# A nanobody against wasp profilin, swap by swap

The surface this nanobody covers on profilin from Vespula wasps is a stretch of beta strands, bordered by loops and short helical segments. Exposed hydrophobic side chains lie near its middle, with charged and polar ones around them.

Target sequence: MAMLVGQQPLSAVFKIVTLWVSKEELAKLVQGFAEQDILTSSGVTLAGNRYIYLSGTDRVIRAKLGKVGVHCMKTTQAVVVSLYEDPIQPQQAASVVEKLGDYLVSCGY

Starting nanobody: EVQLVESGGGLVQAGGSLRLSCVASGIRIEGRALAWYRQPPGNERDWVATIGRKQTDDADSVKGRFTVSRDNAKNTLYLQMNSLEPEDTATYYCWDDDNQIWGQGTLVTVSS

In silico complex, binder last:
């Protein structure tokens, strides 16, 4: 399972950034798409930051720590993780990330 | 239909306390991530506090003064606000991320 991490600035331009996400953090995130209780109980931990689980489906996980929101989308071969910050609204972040995720799926990812 | 209705706002003197309520209908709040936001006059809506299943988090500007909690039996989210300052003057909203629903808001005015 590959991981793509990006950041959405106020201009809504998605930028790829590097986060040092551990194998354990990634494994729990991937498992959480199918078994959300893991994440609702322990939160979503990325690069040592523990985000409060907000909501999710089998393809989408949303979490927040302070003003920083995380929108995660699972594709066929990847997890796209987008960091965003207030005042960017959750729907704006969702739109950008899910369009990227859909594009990756169309490319076989 | 999911609805969130805030109440408990009003005029309070600096240093005072106030407890806001957000009564939910159409959903059960137990285990659900809910949040408080506030919009100061002439400003954008700003995050105040979030309550998750086993976690809470609150903005630095209110840390130690505000406490978010819930009462599952009453299906109600609370925001206990202590040591209020004029800068806390705002319309306070509750937010349900799962349904993407805002409440109508309740005005808090803190006088010096």
């Amino acid at each position: 399972m590959a991981m793509l991490v990006g950041q959405q600035p106020l201009s809504a331009v998605f930028k790829i950034v590097t986060l040092w996400v551990s194998k354990e953090e990634l494994a729990k995130l991937v498992q959480g798409f199918a078994e959300q209780d893991i994440l609702t109980s322990s939160g979503v931990t990325l690069a040592g930051n523990r985000y409060i689980y907000l909501s999710g489906t089998d393809r989408v996980i949303r979490a927040k720590l302070g003003k920083v929101g995380v929108h995660c989308m699972k594709t066929t071969q990847a997890v796209v993780v987008s960091l965003y910050e207030d005042p960017i609204q959750p729907q704006q972040a969702a739109s950008v990330v899910e369009k990227l995720g859909d594009y990756l799926v169309s490319c076989g990812y | 239909e999911v609805q969130l209705v805030e109440s408990g706002g009003g005029l309070v003197q600096a240093g005072g306390s106030l407890r806001l309520s957000c009564v939910a209908s159409g959903i059960r709040i137990e285990g659900r991530a809910l949040a408080w936001y506030r919009q100061p006059p002439g400003n954008e809506r700003d995050w105040v506090a979030t309550i998750g299943r086993k976690q809470t988090d609150d903005a630095d500007s209110v840390k130690g003064r505000f406490t978010v909690s819930r009462d599952n039996a009453k299906n109600t989210l609370y925001l206990q606000m202590n040591s209020l300052e004029p800068e806390d003057t705002a319309t306070y909203y509750c937010w349900d991320d799962d349904n993407q629903i805002w409440g109508q808001g309740t005005l808090v005015t803190v006088s010096s």

All structures and binding effects here come from computation, with nothing measured. Residues are numbered sequentially along each chain, without an antibody numbering scheme. Every swap is in the binder, and each mutant is built from and compared with the working design, the best one so far.

## 1. p.Gln55Asn

Once p.Gln55Asn is made, the predicted interaction is severely undermined. The binder's Gln55, in CDR2, rests against target Ile52, but the mutant has no reliable pose. Asparagine keeps the amide and loses a methylene, perhaps leaving too little nonpolar surface for that isoleucine.

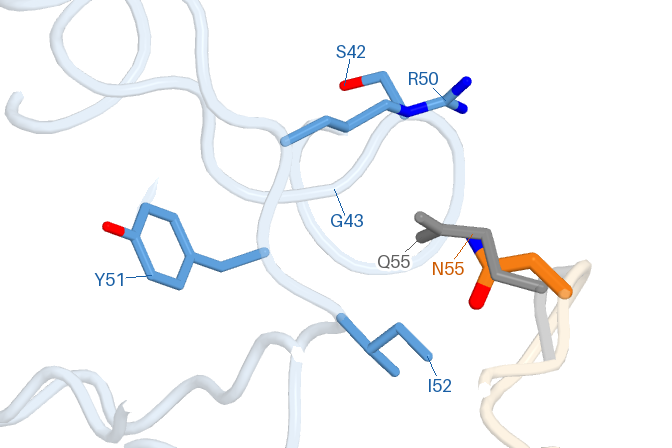
p.Gln55Asn overlaid on the earlier pose near target Ser42, Arg50 and Ile52, with the old side chain gray, the new one orange and target residues blue. Here and below, any dashes link polar atoms that lie close in one sampled model; the description keeps to bonds found in a majority of the models.

## 2. p.Gln55Tyr

The binder bearing p.Gln55Tyr is predicted to engage profilin far less tightly than the working design. Again the model cannot place it with confidence. A rigid ring may be too bulky where flexible glutamine meets target Ile52, so Gln55 stays.

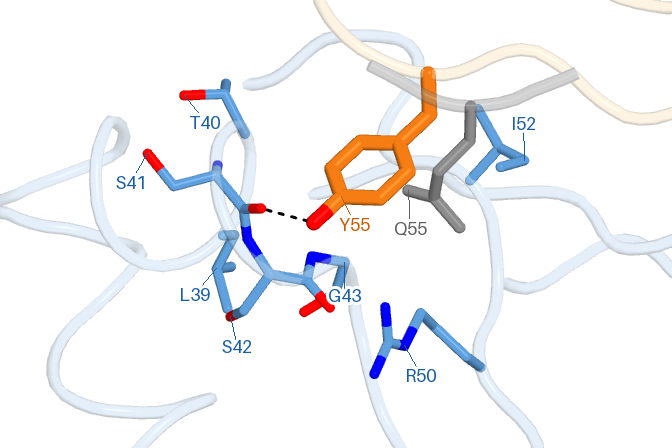
p.Gln55Tyr beside target Ser41, Ser42, Arg50 and Ile52.

## 3. p.Asp98Asn

The computed change in binding for p.Asp98Asn is an increase. In CDR3, Asp98 leans on target Ser55, whereas Asn98 hydrogen-bonds to the backbone of target Leu54. The amide may suit this strand because it can donate a hydrogen bond, which a carboxylate cannot.

The binder's Lys54 and Gln55 also pick up target Ser41 and Arg50, respectively, while its Glu44 leaves target Pro87 and its Asp97 loses a hydrogen bond to target Ser55. This mutant becomes the working design.

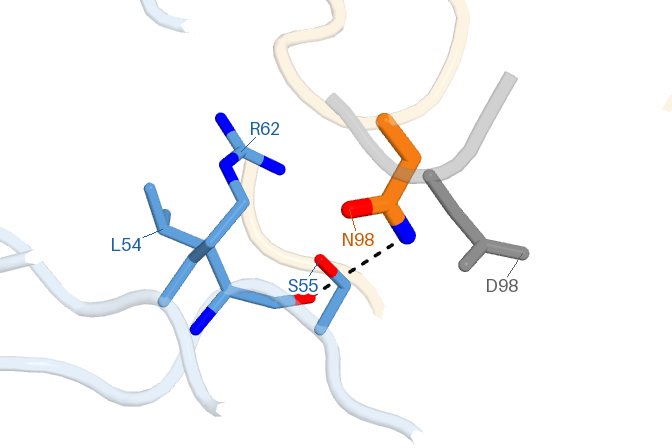
p.Asp98Asn with target Leu54, Ser55 and Arg62.

## 4. p.Arg53Trp

The modelled effect of p.Arg53Trp is a sharp reduction in engagement. The binder's Arg53, in CDR2, hydrogen-bonds to target Thr40 and Ser41, and no convincing pose emerges with tryptophan. This polar helix, which also carries Asp37, probably suits a long, positive hydrogen-bond donor better than a broad ring.

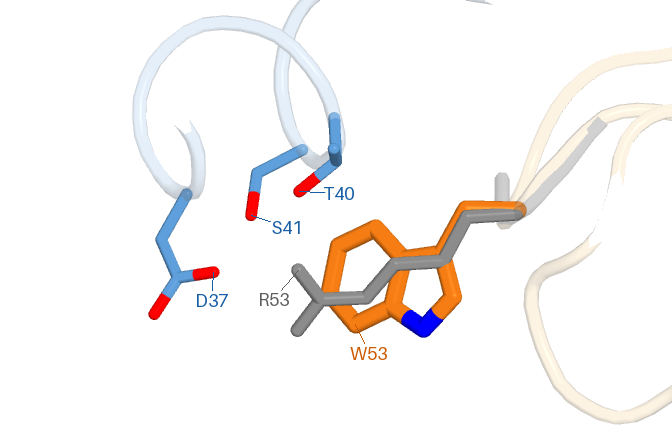
p.Arg53Trp overlaid on the earlier pose by target Asp37, Thr40 and Ser41.

## 5. p.Asp97Leu

With p.Asp97Leu, the predicted interaction weakens. The binder's Asp97, in CDR3, touches target Leu54 and forms a salt bridge with target Arg62. Leucine keeps the Leu54 contact and adds target Lys64, but cannot pair with the arginine. The extra packing apparently fails to repay the lost charge.

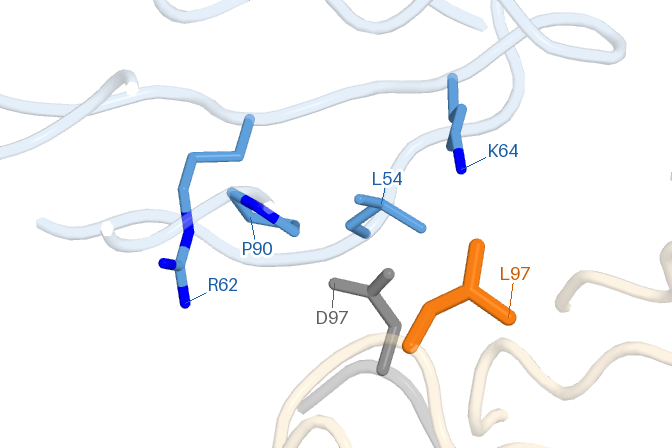
p.Asp97Leu among target Leu54, Arg62, Lys64 and Pro90.

## 6. p.Thr56Val and p.Asp57Trp

Carrying p.Thr56Val and p.Asp57Trp, the binder is expected to hold profilin much less tightly. In CDR2, Thr56 only grazes target Ile52, while Asp57 hydrogen-bonds to the backbone of target Gly66. The mutant's placement is uncertain. Losing that bond is a plausible cause, though the two swaps cannot be separated.

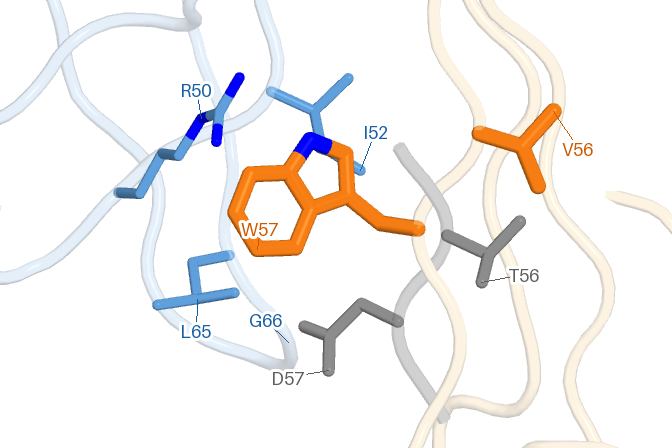
p.Thr56Val and p.Asp57Trp near target Ile52, Leu65 and Gly66.

## 7. p.Thr50Phe and p.Lys54Leu

For p.Thr50Phe with p.Lys54Leu, the computed change is a large decrease in binding. These CDR2 residues originally meet target Ile52 and Ser41, respectively, and the mutant finds no dependable pose. Phenylalanine may crowd the isoleucine, or leucine may suit the polar edge poorly.

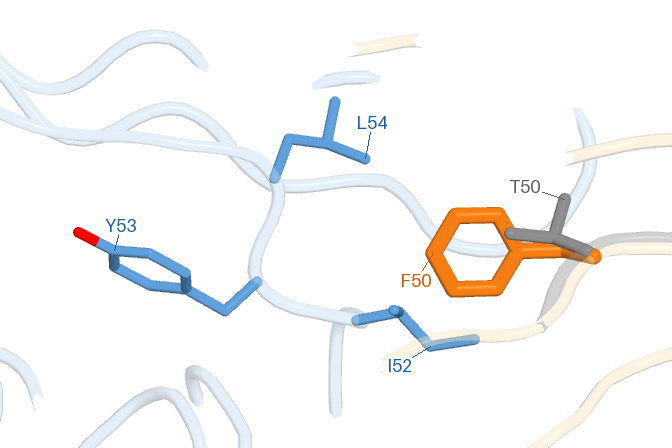
p.Thr50Phe overlaid on the earlier pose beside target Ile52, Tyr53 and Leu54.

## 8. p.Ala33Leu

The predicted effect of p.Ala33Leu on engagement is strongly negative. The binder's Ala33, in CDR1, sits against target Leu54. Another leucine looks like a natural hydrophobic partner, yet the model settles on no clear arrangement. There is probably little room here beyond a methyl group.

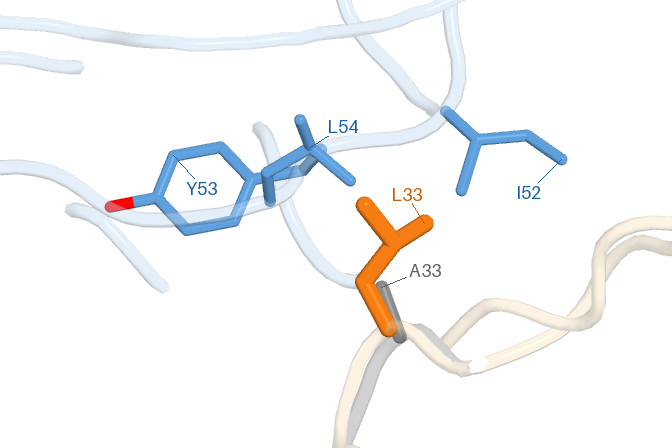
p.Ala33Leu overlaid on the earlier pose against target Ile52, Tyr53 and Leu54.

## 9. p.Asp97Met

Once p.Asp97Met is in place, the modelled interaction is greatly weakened. Methionine still touches target Leu54, but the salt bridge to target Arg62 is gone. The binder's Gln55 and Gln100 also lose target Arg50 and Pro90, respectively. As with leucine, hydrophobic contact seems a poor trade for the charge pair.

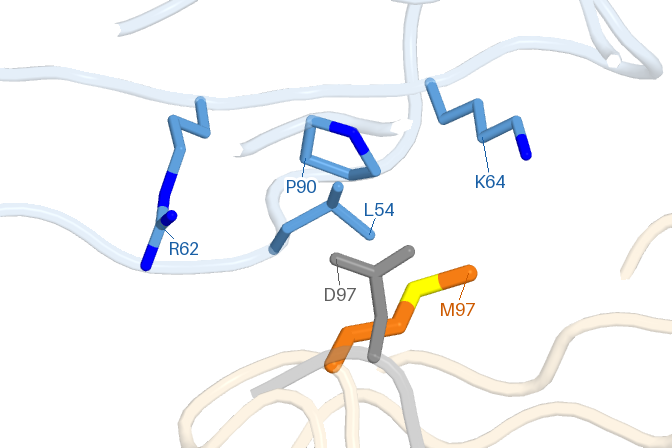
p.Asp97Met with target Leu54, Arg62, Lys64 and Pro90.

## 10. p.Gly52Leu

The binder with p.Gly52Leu is predicted to bind far less tightly. Its Gly52, in CDR2, just brushes target Ile52, and the leucine version cannot be positioned reliably. What looks like a gap to fill may be a close approach, or a loop shape, that needs glycine.

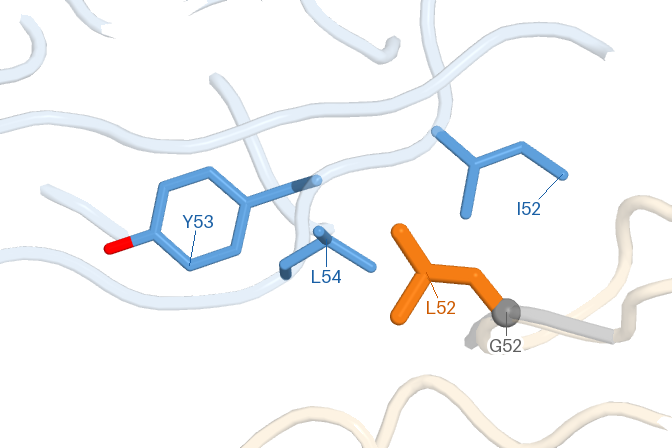
p.Gly52Leu overlaid on the earlier pose near target Ile52, Tyr53 and Leu54.

## 11. p.Gly52Leu and p.Asp57Asn

Combining p.Gly52Leu with p.Asp57Asn gives a steep decrease in computed binding. With no trustworthy pose, there is no telling whether Asn57 keeps aspartate's bond to the backbone of target Gly66. The leucine is very damaging alone, so this says little about asparagine beyond its offering no rescue.

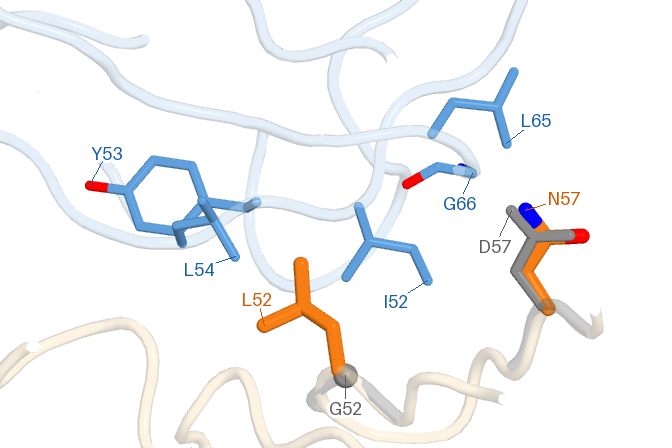
p.Gly52Leu and p.Asp57Asn overlaid on the earlier pose by target Ile52 and Gly66.

## 12. p.Ala33Gly and p.Thr56Ile

The modelled effect of p.Ala33Gly with p.Thr56Ile is improved engagement. Where the binder's Ala33 pressed on target Leu54, Gly33 forms a backbone-to-backbone hydrogen bond with it. Ile56, like threonine, hardly reaches target Ile52. Removing the methyl may let the backbones approach, but neither swap is tested alone.

The pose shifts, bringing the binder's Trp47 onto target Lys64 and its Trp95 onto target Pro90. Its Asp46 loses a salt bridge to target Lys67 and nears the like-charged target Asp86, and the contacts with target Ser41 and Arg50 gained in mutant 3 lapse. Both swaps join the working design.

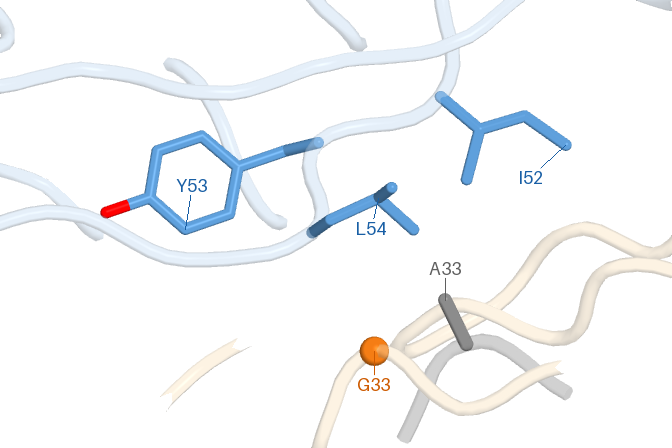
p.Ala33Gly beside target Ile52, Tyr53 and Leu54.

## 13. p.Gln100Thr

Once p.Gln100Thr is made, the predicted interaction is greatly strengthened. In CDR3, Gln100 lies against target Arg62 and hydrogen-bonds through its backbone to target Gln91. Thr100 simply nestles against Gln91, which alone hardly explains the gain.

Elsewhere, the binder's framework Tyr37 gains hydrogen bonds to target Lys64 and Asp86, its Asp46 escapes the repulsion from Asp86, and its Trp47 releases target Lys64 and Lys67. The shorter side chain may let the whole binder seat better. Thr100 is carried forward.

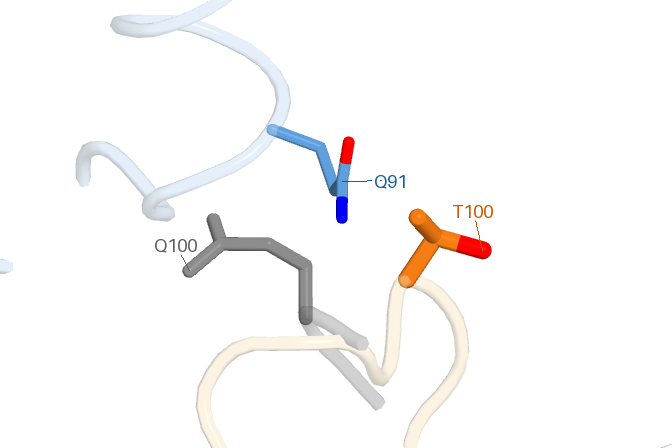
p.Gln100Thr at target Gln91, with the old binder overlaid on the new pose.

## 14. p.Thr100Asp

The binder bearing p.Thr100Asp is expected to engage much less tightly than the working design. Aspartate still touches target Gln91, but the binder's Tyr37 loses its hold on target Asp86 and its packing against target Lys64, while Trp47 returns to target Lys64 and Lys67. Shortness is evidently not enough, and threonine's neutrality or branched shape may matter too.

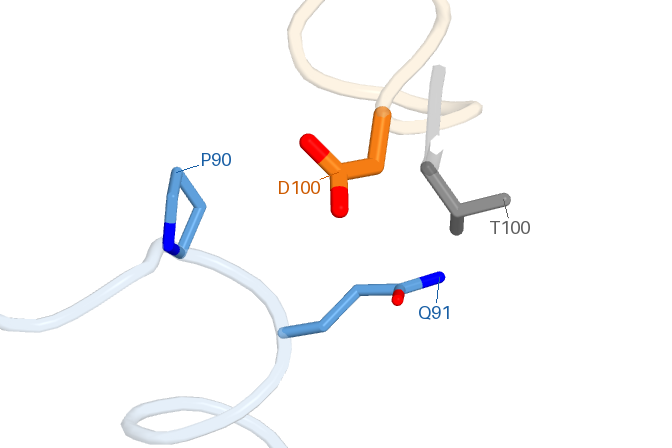
p.Thr100Asp near target Pro90 and Gln91, with the old binder overlaid on the new pose.

## 15. p.Asp97Phe

The computed change for p.Asp97Phe is a large drop in binding. By now the binder's Asp97 hydrogen-bonds to target Ser55 as well as pairing with target Arg62. Phenylalanine contacts target Leu54, Lys64 and Pro90 but gives up those polar links. The binder's Trp95 also loses target Leu54 and Lys64, suggesting that the ring displaces a neighbour.

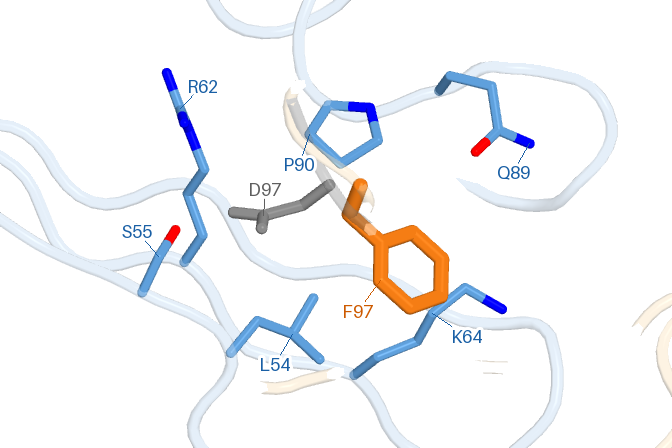
p.Asp97Phe among target Leu54, Ser55, Arg62, Lys64 and Pro90.

## 16. p.Gln55Leu

With p.Gln55Leu, predicted engagement is comparable to that of the working design. Leucine gives up glutamine's hydrogen bond to the backbone of target Ser41, keeps target Ile52 and adds packing on target Ser42 and Arg50. Given the earlier asparagine and tyrosine results, the position may need moderate size with some nonpolar surface. Gln55 is retained.

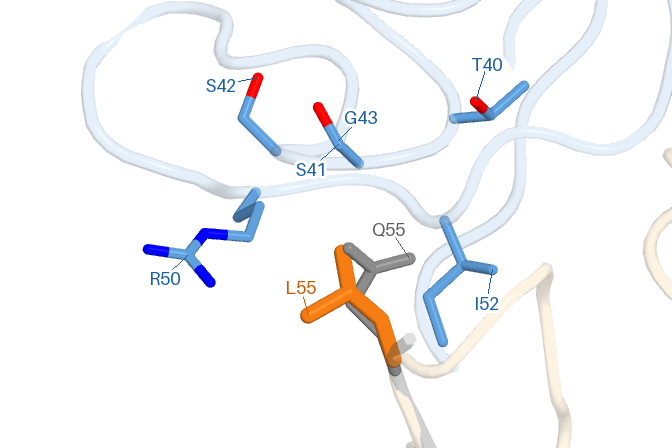
p.Gln55Leu with target Ser41, Ser42, Arg50 and Ile52.

## 17. p.Arg53Asn and p.Asp57Phe

Once p.Arg53Asn and p.Asp57Phe are made, the modelled interaction is badly undermined. The binder's Arg53 had a salt bridge to target Asp37 and a hydrogen bond to target Thr40, while its Asp57 bonded to the backbone of target Gly66. No credible pose remains. Both CDR2 anchors are replaced at once, so either loss could be responsible.

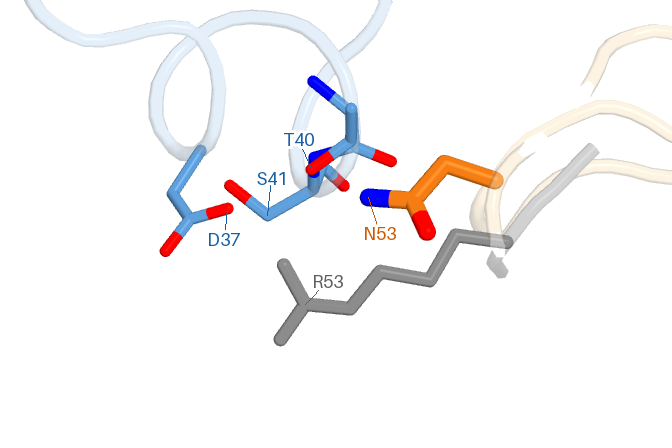
p.Arg53Asn overlaid on the earlier pose by target Asp37, Thr40 and Ser41.

## 18. p.Asn98Gln

The binder carrying p.Asn98Gln is predicted to engage less tightly. In the current pose its Asn98 only skims target Arg62 and Gln91. Glutamine reaches target Ser55, but the binder's Asp97 loses target Pro90, and Trp47 replaces Tyr37 in packing on target Lys64. The extra length may nudge CDR3 out of place.

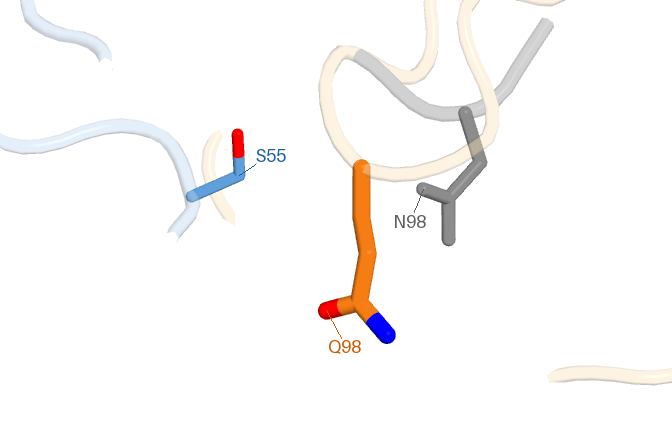
p.Asn98Gln at target Ser55, with the old binder overlaid on the new pose.

## 19. p.Gly33Ala and p.Asp97Tyr

For p.Gly33Ala with p.Asp97Tyr, computed binding decreases. Ala33 trades the backbone hydrogen bond with target Leu54 for packing. Tyr97 touches target Leu54, Lys64 and Pro90 but drops the links to target Ser55 and Arg62, and the binder's Tyr37 lets go of Lys64. The result fits the other swaps at position 97, though either change could contribute.

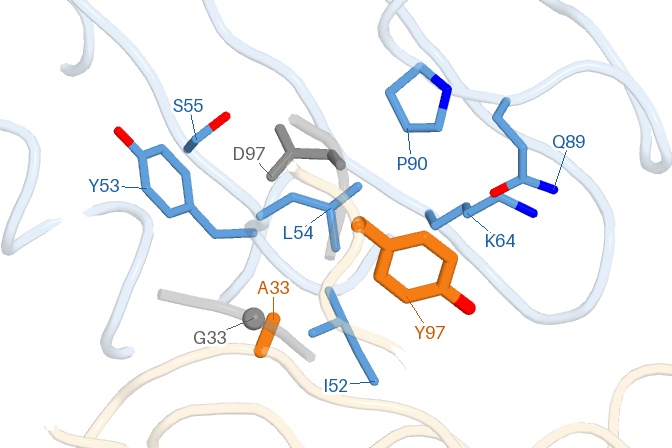
p.Gly33Ala and p.Asp97Tyr near target Leu54, Ser55, Lys64 and Pro90.

## What this profilin surface wants

The best design overall is mutant 13, which carries p.Ala33Gly, p.Thr56Ile, p.Asp98Asn and p.Gln100Thr. It has a confidently modelled interface and is predicted to bind far better than the starting nanobody.

Final sequence: EVQLVESGGGLVQAGGSLRLSCVASGIRIEGRGLAWYRQPPGNERDWVATIGRKQIDDADSVKGRFTVSRDNAKNTLYLQMNSLEPEDTATYYCWDDNNTIWGQGTLVTVSS

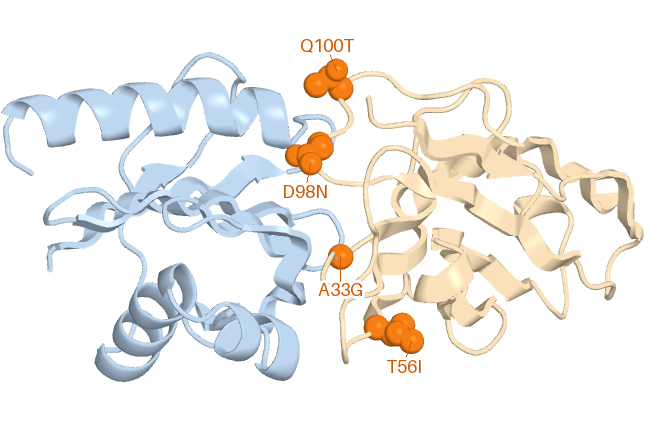
The final complex, with profilin pale blue, the binder pale orange and side chains that differ from the start shown as orange spheres.

The predictions favor keeping the binder's polar anchors. Asp97 pairs with target Arg62 and bonds to target Ser55, and every hydrophobic replacement tried loses ground. Arg53 supplies a positive charge for target Asp37. Asp57 bonds to the backbone of target Gly66, although it is only ever changed alongside another residue.

Over target Ile52 and Leu54, the models prefer small binder residues: Gly33, Gly52 and probably Thr50. Binder position 55 takes glutamine or leucine about equally well. In CDR3, compact neutral side chains do best, with asparagine at 98 and threonine at 100.

The binder's Tyr37 and Trp95 complete the modelled interface around target Lys64, with Tyr37 also bonding to target Asp86 and Trp95 covering target Leu54 and Pro90. Its Asp46 pairs with target Lys67, and its Trp47 rests on target Gly66. None of these is swapped, so their roles are inferred from contacts.

The predictions argue against adding bulk over the central strands, putting a negative charge at binder position 98 or 100, and trading a salt bridge for hydrophobic packing.